Researcher: The target is a HEPN domain-containing protein from Candidatus Woesearchaeota, and the binder is a 72-residue minibinder.

Target sequence: MKLKELFEKRLLRKIPKDLDKSKKSLEISKKYLNDCKKLIIIPGFNLVILSAYTSMFHAARALLYKDGIQEKSHYAVFVYLKDKYANDIGNELLFEFNNAREQRHDGLYGLESEFNEDDAKHIVNIAESFYKKINEILK

Starting design: SNMGKPLNDEEFIDFLVGKAKEIKEKHGLSDDQLTEVVFRIYELYYHHPELKLSKADVIELYHQYAREVLAR

This is the structural model for those sequences.
């Protein structure tokens, strides 16, 4: 789905730019990033997926608040970033962000054996890289 | 030191994670059951900051939720 279609369907809306909410959203992102690094020792690893993805989502929202964009779906956030921030964040990190969104969704319906410790370590590394890129953009 | 003192965010996550193995072993929880119990306490802390959970509260919640998941 293209960016113009998301605005037409009101899955993205223009709002006033808000640098204070942008900064707060980035702080929330950092908190979830720190949590997922500690939660990795819990067997099952579903909490790591949830906390790592939640960190990435709030980092992405920090960019949306800066740009004056309100999202109505998680997928719309990915499309917005892919259109506006591919050169800054990188296509590989954006692919991983969308993959984490899908893994979080599948985790609600998935079996315990699909997500191992190496997968958890990978998503934590992705979440940290994603946070750092967005923190650099927002400086 | 004070088991009744409200936890800050760093103390909370450290204590929650640090107790998980003991609770799993004491109650005979599966990995999935442990994850559910940990998740419920984690979400309770962040969504209900007015409860001002202490170490003692986290221990009580661990035992309560462990018994609930075993009773299903």
């Amino acid at each position: 789905m293209k960016l113009k279609e998301l605005f037409e369907k009101r899955l993205l809306r223009k709002i006033p730019k808000d640098l204070d909410k942008s900064k707060k959203s980035l702080e929330i992102s950092k908190k979830y990033l720190n949590d997922c690094k500690k939660l990795i020792i819990i067997p099952g690893f579903n909490l790591v997926i949830l906390s790592a993805y939640t960190s990435m989502f709030h980092a992405a929202r920090a960019l949306l608040y800066k740009d004056g964009i309100q999202e109505k779906s998680h997928y719309a956030v990915f499309v917005y970033l892919k259109d506006k921030y591919a050169n800054d964040i990188g296509n590989e990190l954006l692919f991983e962000f969308n993959n984490a969104r899908e893994q979080r969704h599948d985790g609600l319906y998935g079996l315990e054996s699909e997500f191992n410790e190496d997968d958890a370590k990978h998503i934590v590394n992705i979440a940290e890289s994603f946070y750092k890129k967005i923190n650099e953009i927002l400086k | 030191s004070n088991m009744g003192k409200p936890l800050n965010d760093e103390e909370f996550i450290d204590f929650l994670v640090g107790k998980a193995k003991e609770i799993k072993e004491k109650h005979g929880l599966s990995d999935d059951q442990l994850t559910e119990v940990v998740f419920r306490i984690y979400e309770l802390y962040y969504h209900h900051p007015e409860l001002k959970l202490s170490k003692a509260d986290v221990i009580e919640l661990y035992h309560q939720y462990a018994r609930e998941v075993l009773a299903r």

How does the binder sit?

Modeller: All structures and binding effects here come from computation, not from laboratory measurement. Two binder helices meet a largely helical patch of the target. On the first, D9 and D14 form salt bridges with target K31 and K38, while I13 and V17 lie around target L39. On the second, D31, L34 and T35 meet the target loop at P43, and V38 and F39 cover target L47. Binder Y42 and Y46 both hydrogen bond to target D35.

Researcher: What happens with K24R, on the binder's first helix?

Modeller: It ranks worse. K24 has no steady contact with the target, and with arginine the binder cannot be placed confidently. The charge is unchanged, and the contacts offer no explanation.

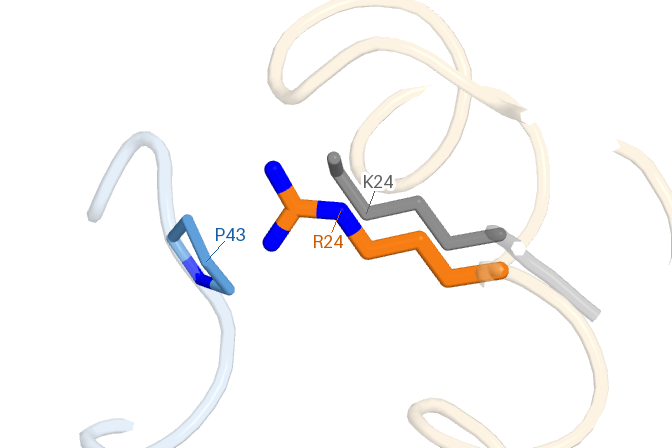
Binder change K24R near target P43, with the old side chain gray, the new one orange and target residues blue. These views use one predicted model apiece and draw its polar contacts as dashes; the description keeps to bonds found in a majority of the models.

Researcher: And Y42V, on the second helix?

Modeller: Y42V underperforms in silico. The tyrosine rests against target Y32, D35 and L39, besides hydrogen bonding to D35. The valine variant has no reliable pose, perhaps because so short a side chain cannot span that surface.

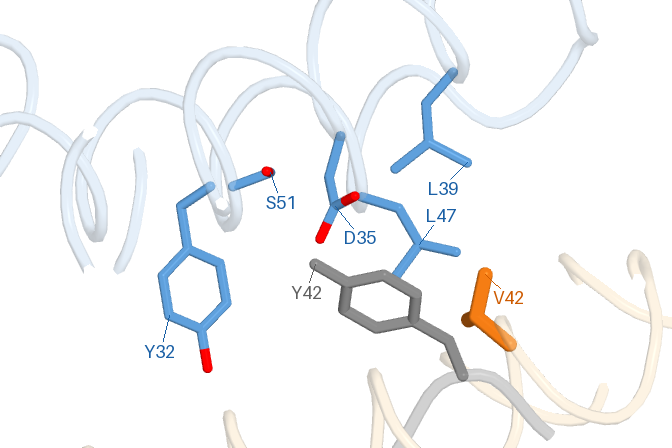
Y42V with target Y32, D35, L39, L47 and S51.

Researcher: What about D31T?

Modeller: That ranks worse than the start. Binder D31 leans on target P43, and with threonine the placement becomes uncertain. Aspartate often stabilizes the beginning of a helix, so the cost may lie within the binder.

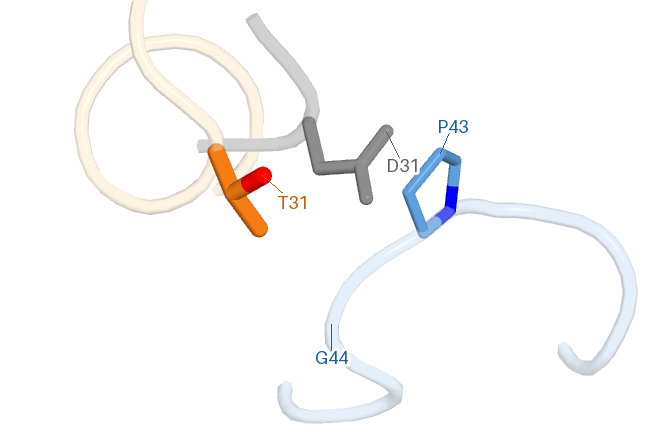
D31T beside target P43 and G44.

Researcher: How does E10S fare?

Modeller: It underperforms the starting design in silico. E10, on the binder's first helix, only grazes target K38, yet serine leaves no dependable pose. Glutamate may supply a useful negative charge near that lysine.

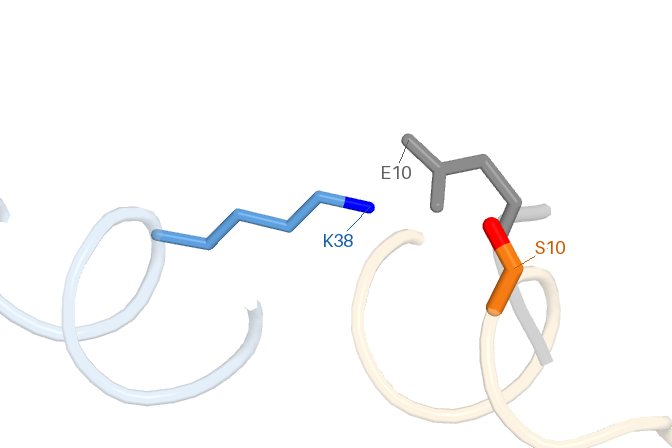
E10S and target K38.

Researcher: What does D32S do, on the second helix?

Modeller: It ranks better and becomes the working design. Neither aspartate nor serine holds a steady target contact here, so the contacts don't account for the gain.

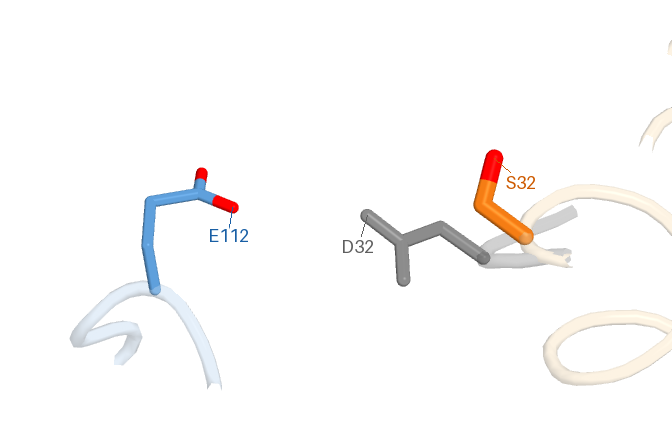
D32S shown with target E112.

Researcher: And V38M, further along that helix?

Modeller: It ranks far worse. Binder V38 nestles against target I42 and L47, and the methionine variant does not settle into a clear pose. This hydrophobic spot may lack room for a longer side chain.

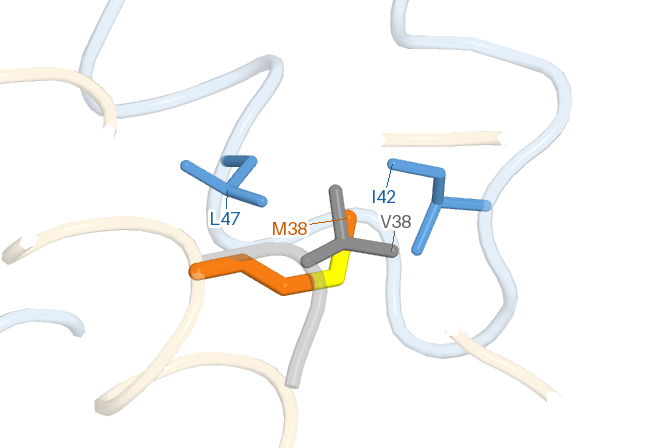
V38M with target I42 and L47.

Researcher: What comes of I13V?

Modeller: The change underperforms in silico. Binder I13 reaches target D35, K38 and L39, whereas valine, one carbon smaller, keeps only K38. Packing is also lost between binder D14 and target K38, binder V17 and target L39, and binder Y42 and target D35. Isoleucine's extra reach seems to help seat its neighbours.

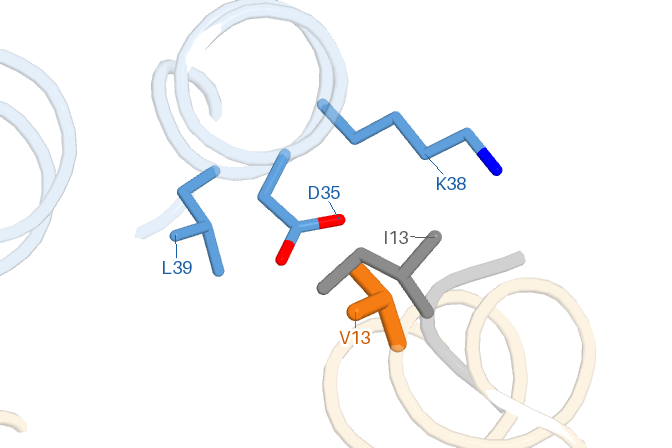
I13V with target D35, K38 and L39.

Researcher: What about K24R now that the binder carries S32?

Modeller: Again it ranks worse. Lysine has no lasting target contact, and arginine merely brushes target P43. That touch brings no predicted benefit, and the reason for the drop remains unclear.

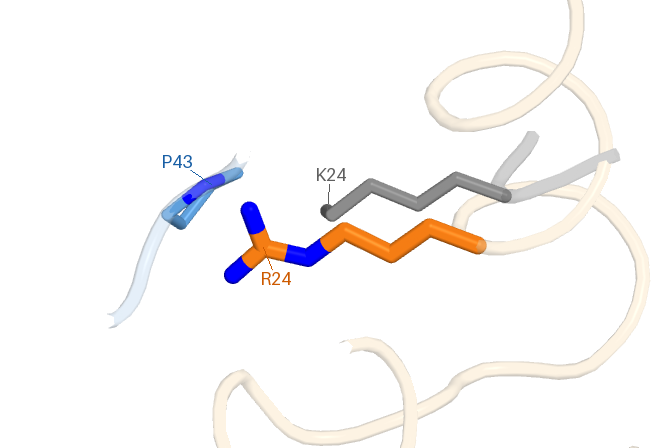
K24R near target P43.

Researcher: How does Y46F do, on the second helix?

Modeller: It underperforms by a wide margin in silico. Binder Y46 hydrogen bonds to target D35, and phenylalanine, which lacks only the hydroxyl, yields no trustworthy pose. That suggests the bond to the carboxylate helps anchor the binder.

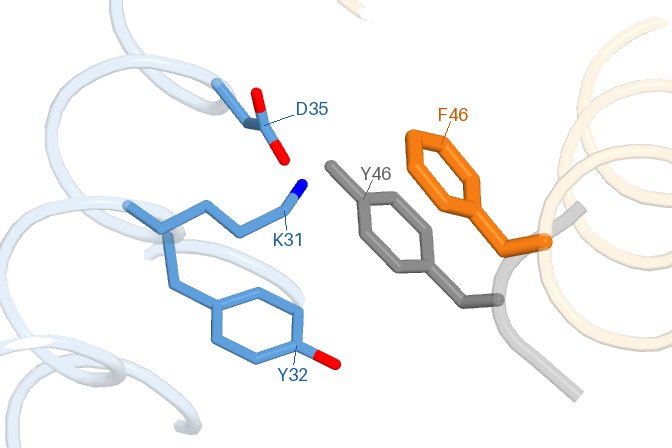
Y46F with target K31, Y32 and D35.

Researcher: And E10W?

Modeller: Tryptophan ranks far worse. Glutamate's faint contact with target K38 gives way to an uncertain placement of the whole binder. As with serine, the negative charge is gone, and a bulky ring may be an added burden at this edge.

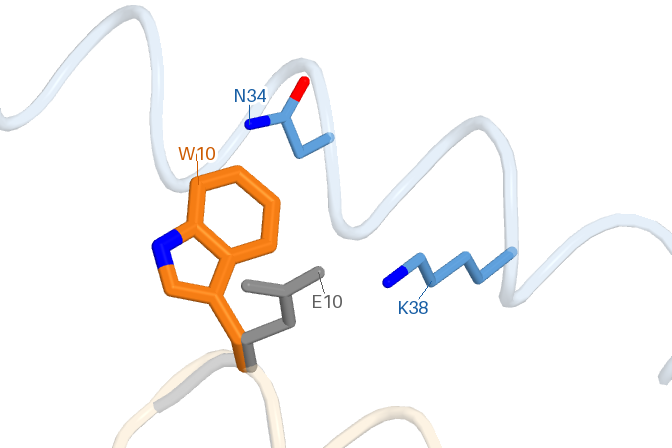
E10W laid onto the earlier design's pose, with target N34 and K38.

Researcher: What is the result of V17Q, on the first helix?

Modeller: It ranks far worse than the working design. Binder V17 sits against target K38, L39 and I41, while the glutamine variant cannot be positioned with confidence. A polar amide probably suits this mostly hydrocarbon surface poorly.

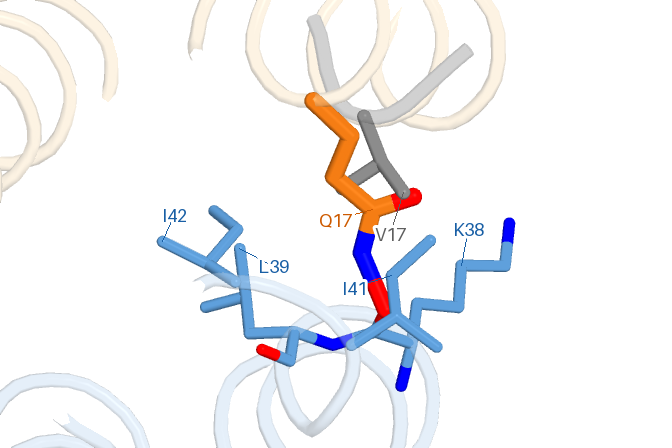
V17Q with target K38, L39, I41 and I42.

Researcher: How about Y42F?

Modeller: Y42F underperforms heavily in silico. Binder Y42 covers target Y32, D35 and L39, and without its hydroxyl no convincing pose emerges. Phenylalanine may leave a rigid ring against target D35 with no hydrogen bond to compensate.

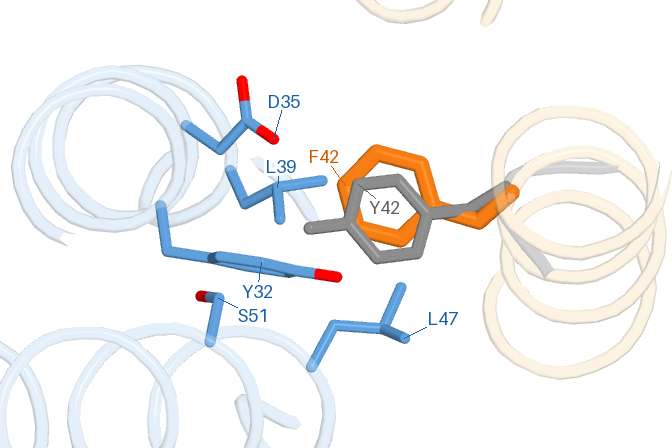
Y42F laid onto the earlier design's pose, with target Y32, D35, L39, L47 and S51.

Researcher: And Y42M?

Modeller: It ranks far better, and the working design now carries S32 and M42. Methionine keeps the packing against target Y32, D35 and L39 without tyrosine's hydrogen bond. Elsewhere, binder F39 gains target Y32 and T54, and binder T35 gains target N46 while losing its hydrogen bond to the backbone of target P43. Binder I13 and V17 let go of target L39. Methionine has reach that valine lacks and flexibility that the rings lack, which may let the second helix settle more snugly.

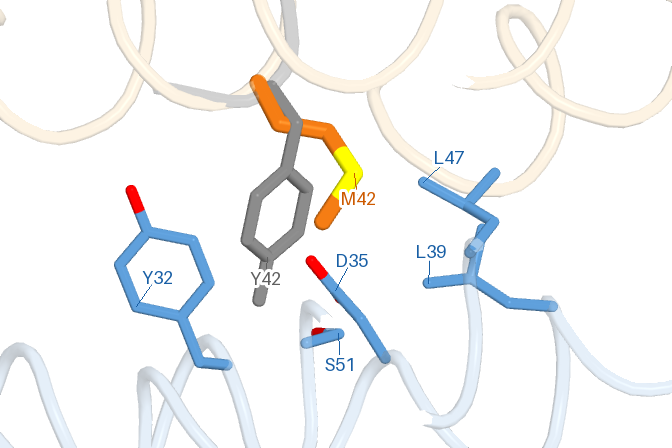
Y42M, with the old binder laid onto the new pose, and target Y32, D35, L39, L47 and S51.

Researcher: What does E10R do on that background?

Modeller: Arginine ranks worse. It loses glutamate's light touch on target K38, and binder D9 stops packing against target K31. A positive charge near these lysines is plausibly unwelcome, and every replacement tried here removes the acid and underperforms in silico.

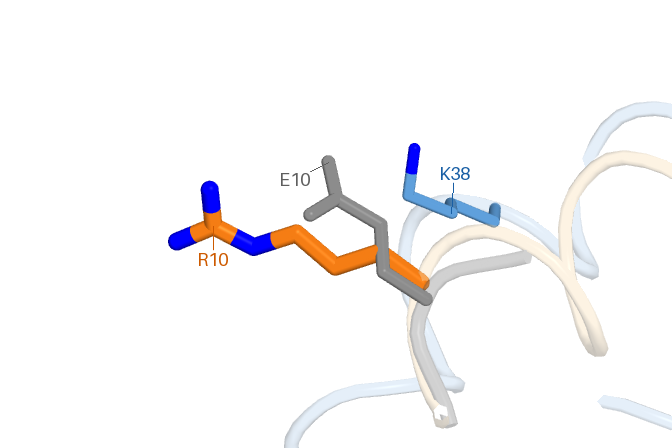
E10R and target K38.

Researcher: What about V17L?

Modeller: It ranks about the same, so valine stays. Binder V17 now contacts target I41, while leucine reaches target K38, L39 and I42 instead. However, binder I13 and D14 lose their packing on target K38. The exchanges appear to cancel, with leucine preserving the nonpolar character that glutamine gives up.

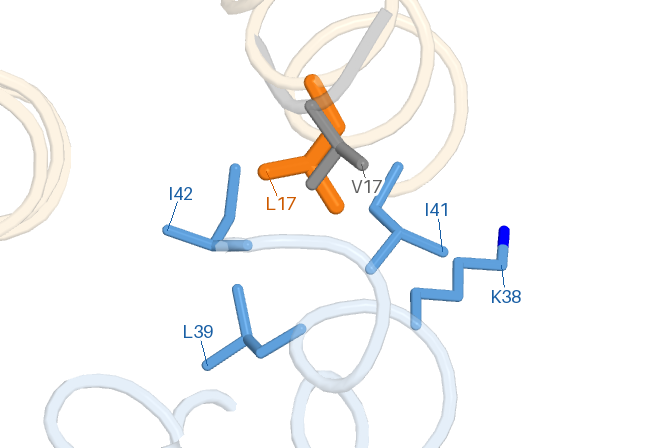
V17L with target K38, L39, I41 and I42.

Researcher: And F39L, on the second helix?

Modeller: That change ranks far worse. Binder F39 spreads across target Y32, L47, L50 and T54, but leucine retains only L47. Binder H47 also loses contact with target I28. The broad ring seems to fill a space that leucine cannot.

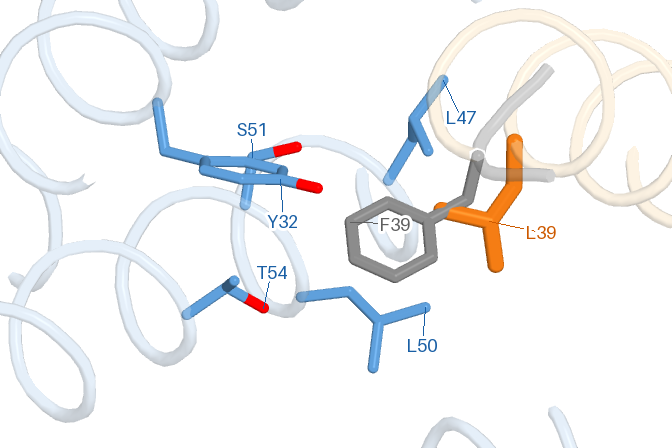
F39L with target Y32, L47, L50, S51 and T54.

Researcher: How does S32T compare?

Modeller: It performs about equally in silico, and serine is kept. Binder S32 skims target L111, whereas threonine skims target N46. Binder E10 gains a salt bridge with target K38, without lifting the ranking.

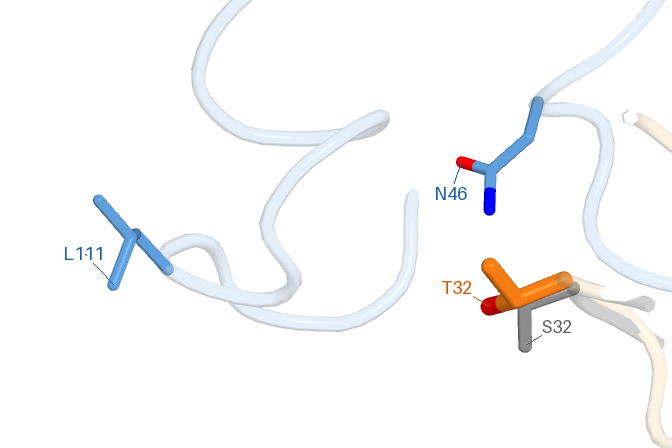
S32T with target N46 and L111.

Researcher: And S32D, which restores the starting residue?

Modeller: The ranking is essentially unchanged, so the working design stands. Aspartate trades serine's marginal contact with target L111 for one with target N46. Serine's earlier advantage is not apparent once binder M42 is present, suggesting that it depends on the surrounding design.

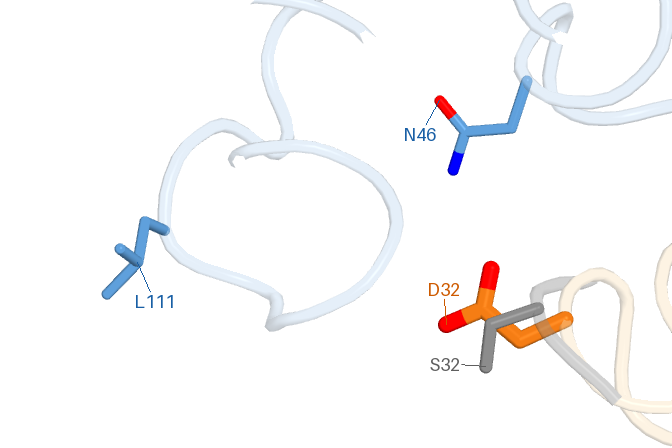
S32D with target N46 and L111.

Researcher: Which design comes out best overall?

Modeller: The one carrying D32S and Y42M. It ranks far better than the start, with a confidently predicted interface and the larger gain coming at the Y42M step.

Final design: SNMGKPLNDEEFIDFLVGKAKEIKEKHGLSDSQLTEVVFRIMELYYHHPELKLSKADVIELYHQYAREVLAR

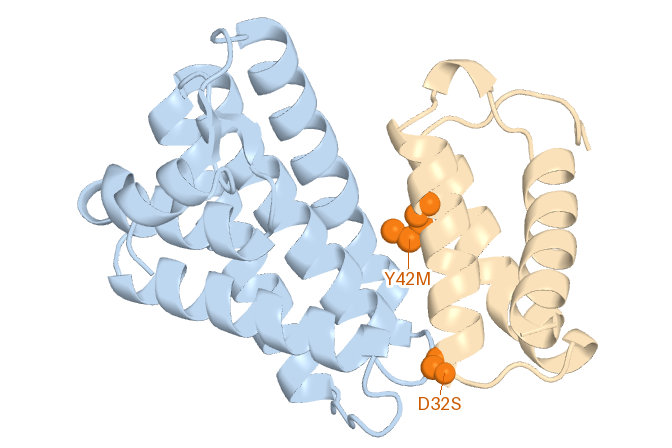
The whole final complex, with the target pale blue, the binder pale orange and the side chains that differ from the start as orange spheres.

Researcher: So what does this target want from a binder?

Modeller: The predictions favor closely fitted hydrophobic packing from the binder's second helix. That means a compact valine at 38 against target L47, a broad phenylalanine at 39 across target Y32, L47, L50 and T54, and a long, flexible methionine at 42 over target Y32, D35 and L39. Beside these, they favor a tyrosine at binder position 46 to hydrogen bond with target D35. Binder H47 also hydrogen bonds to target Y32 in the final model, though no step tests it.

On the binder's first helix, they favor isoleucine at 13, valine or leucine at 17, and glutamate at 10. Binder D9 and D14, also untested, complement target K31 and K38 with salt bridges. Binder position 32 accepts serine, threonine or aspartate once M42 is in place.

Within the binder, the predictions argue against shrinking 13 or 39, lengthening 38, putting valine or phenylalanine at 42, removing the hydroxyl at 46, making 17 polar, or giving up the acid at 10. They also prefer K24 to arginine and D31 to threonine, so even modest changes at the margins can carry a predicted cost.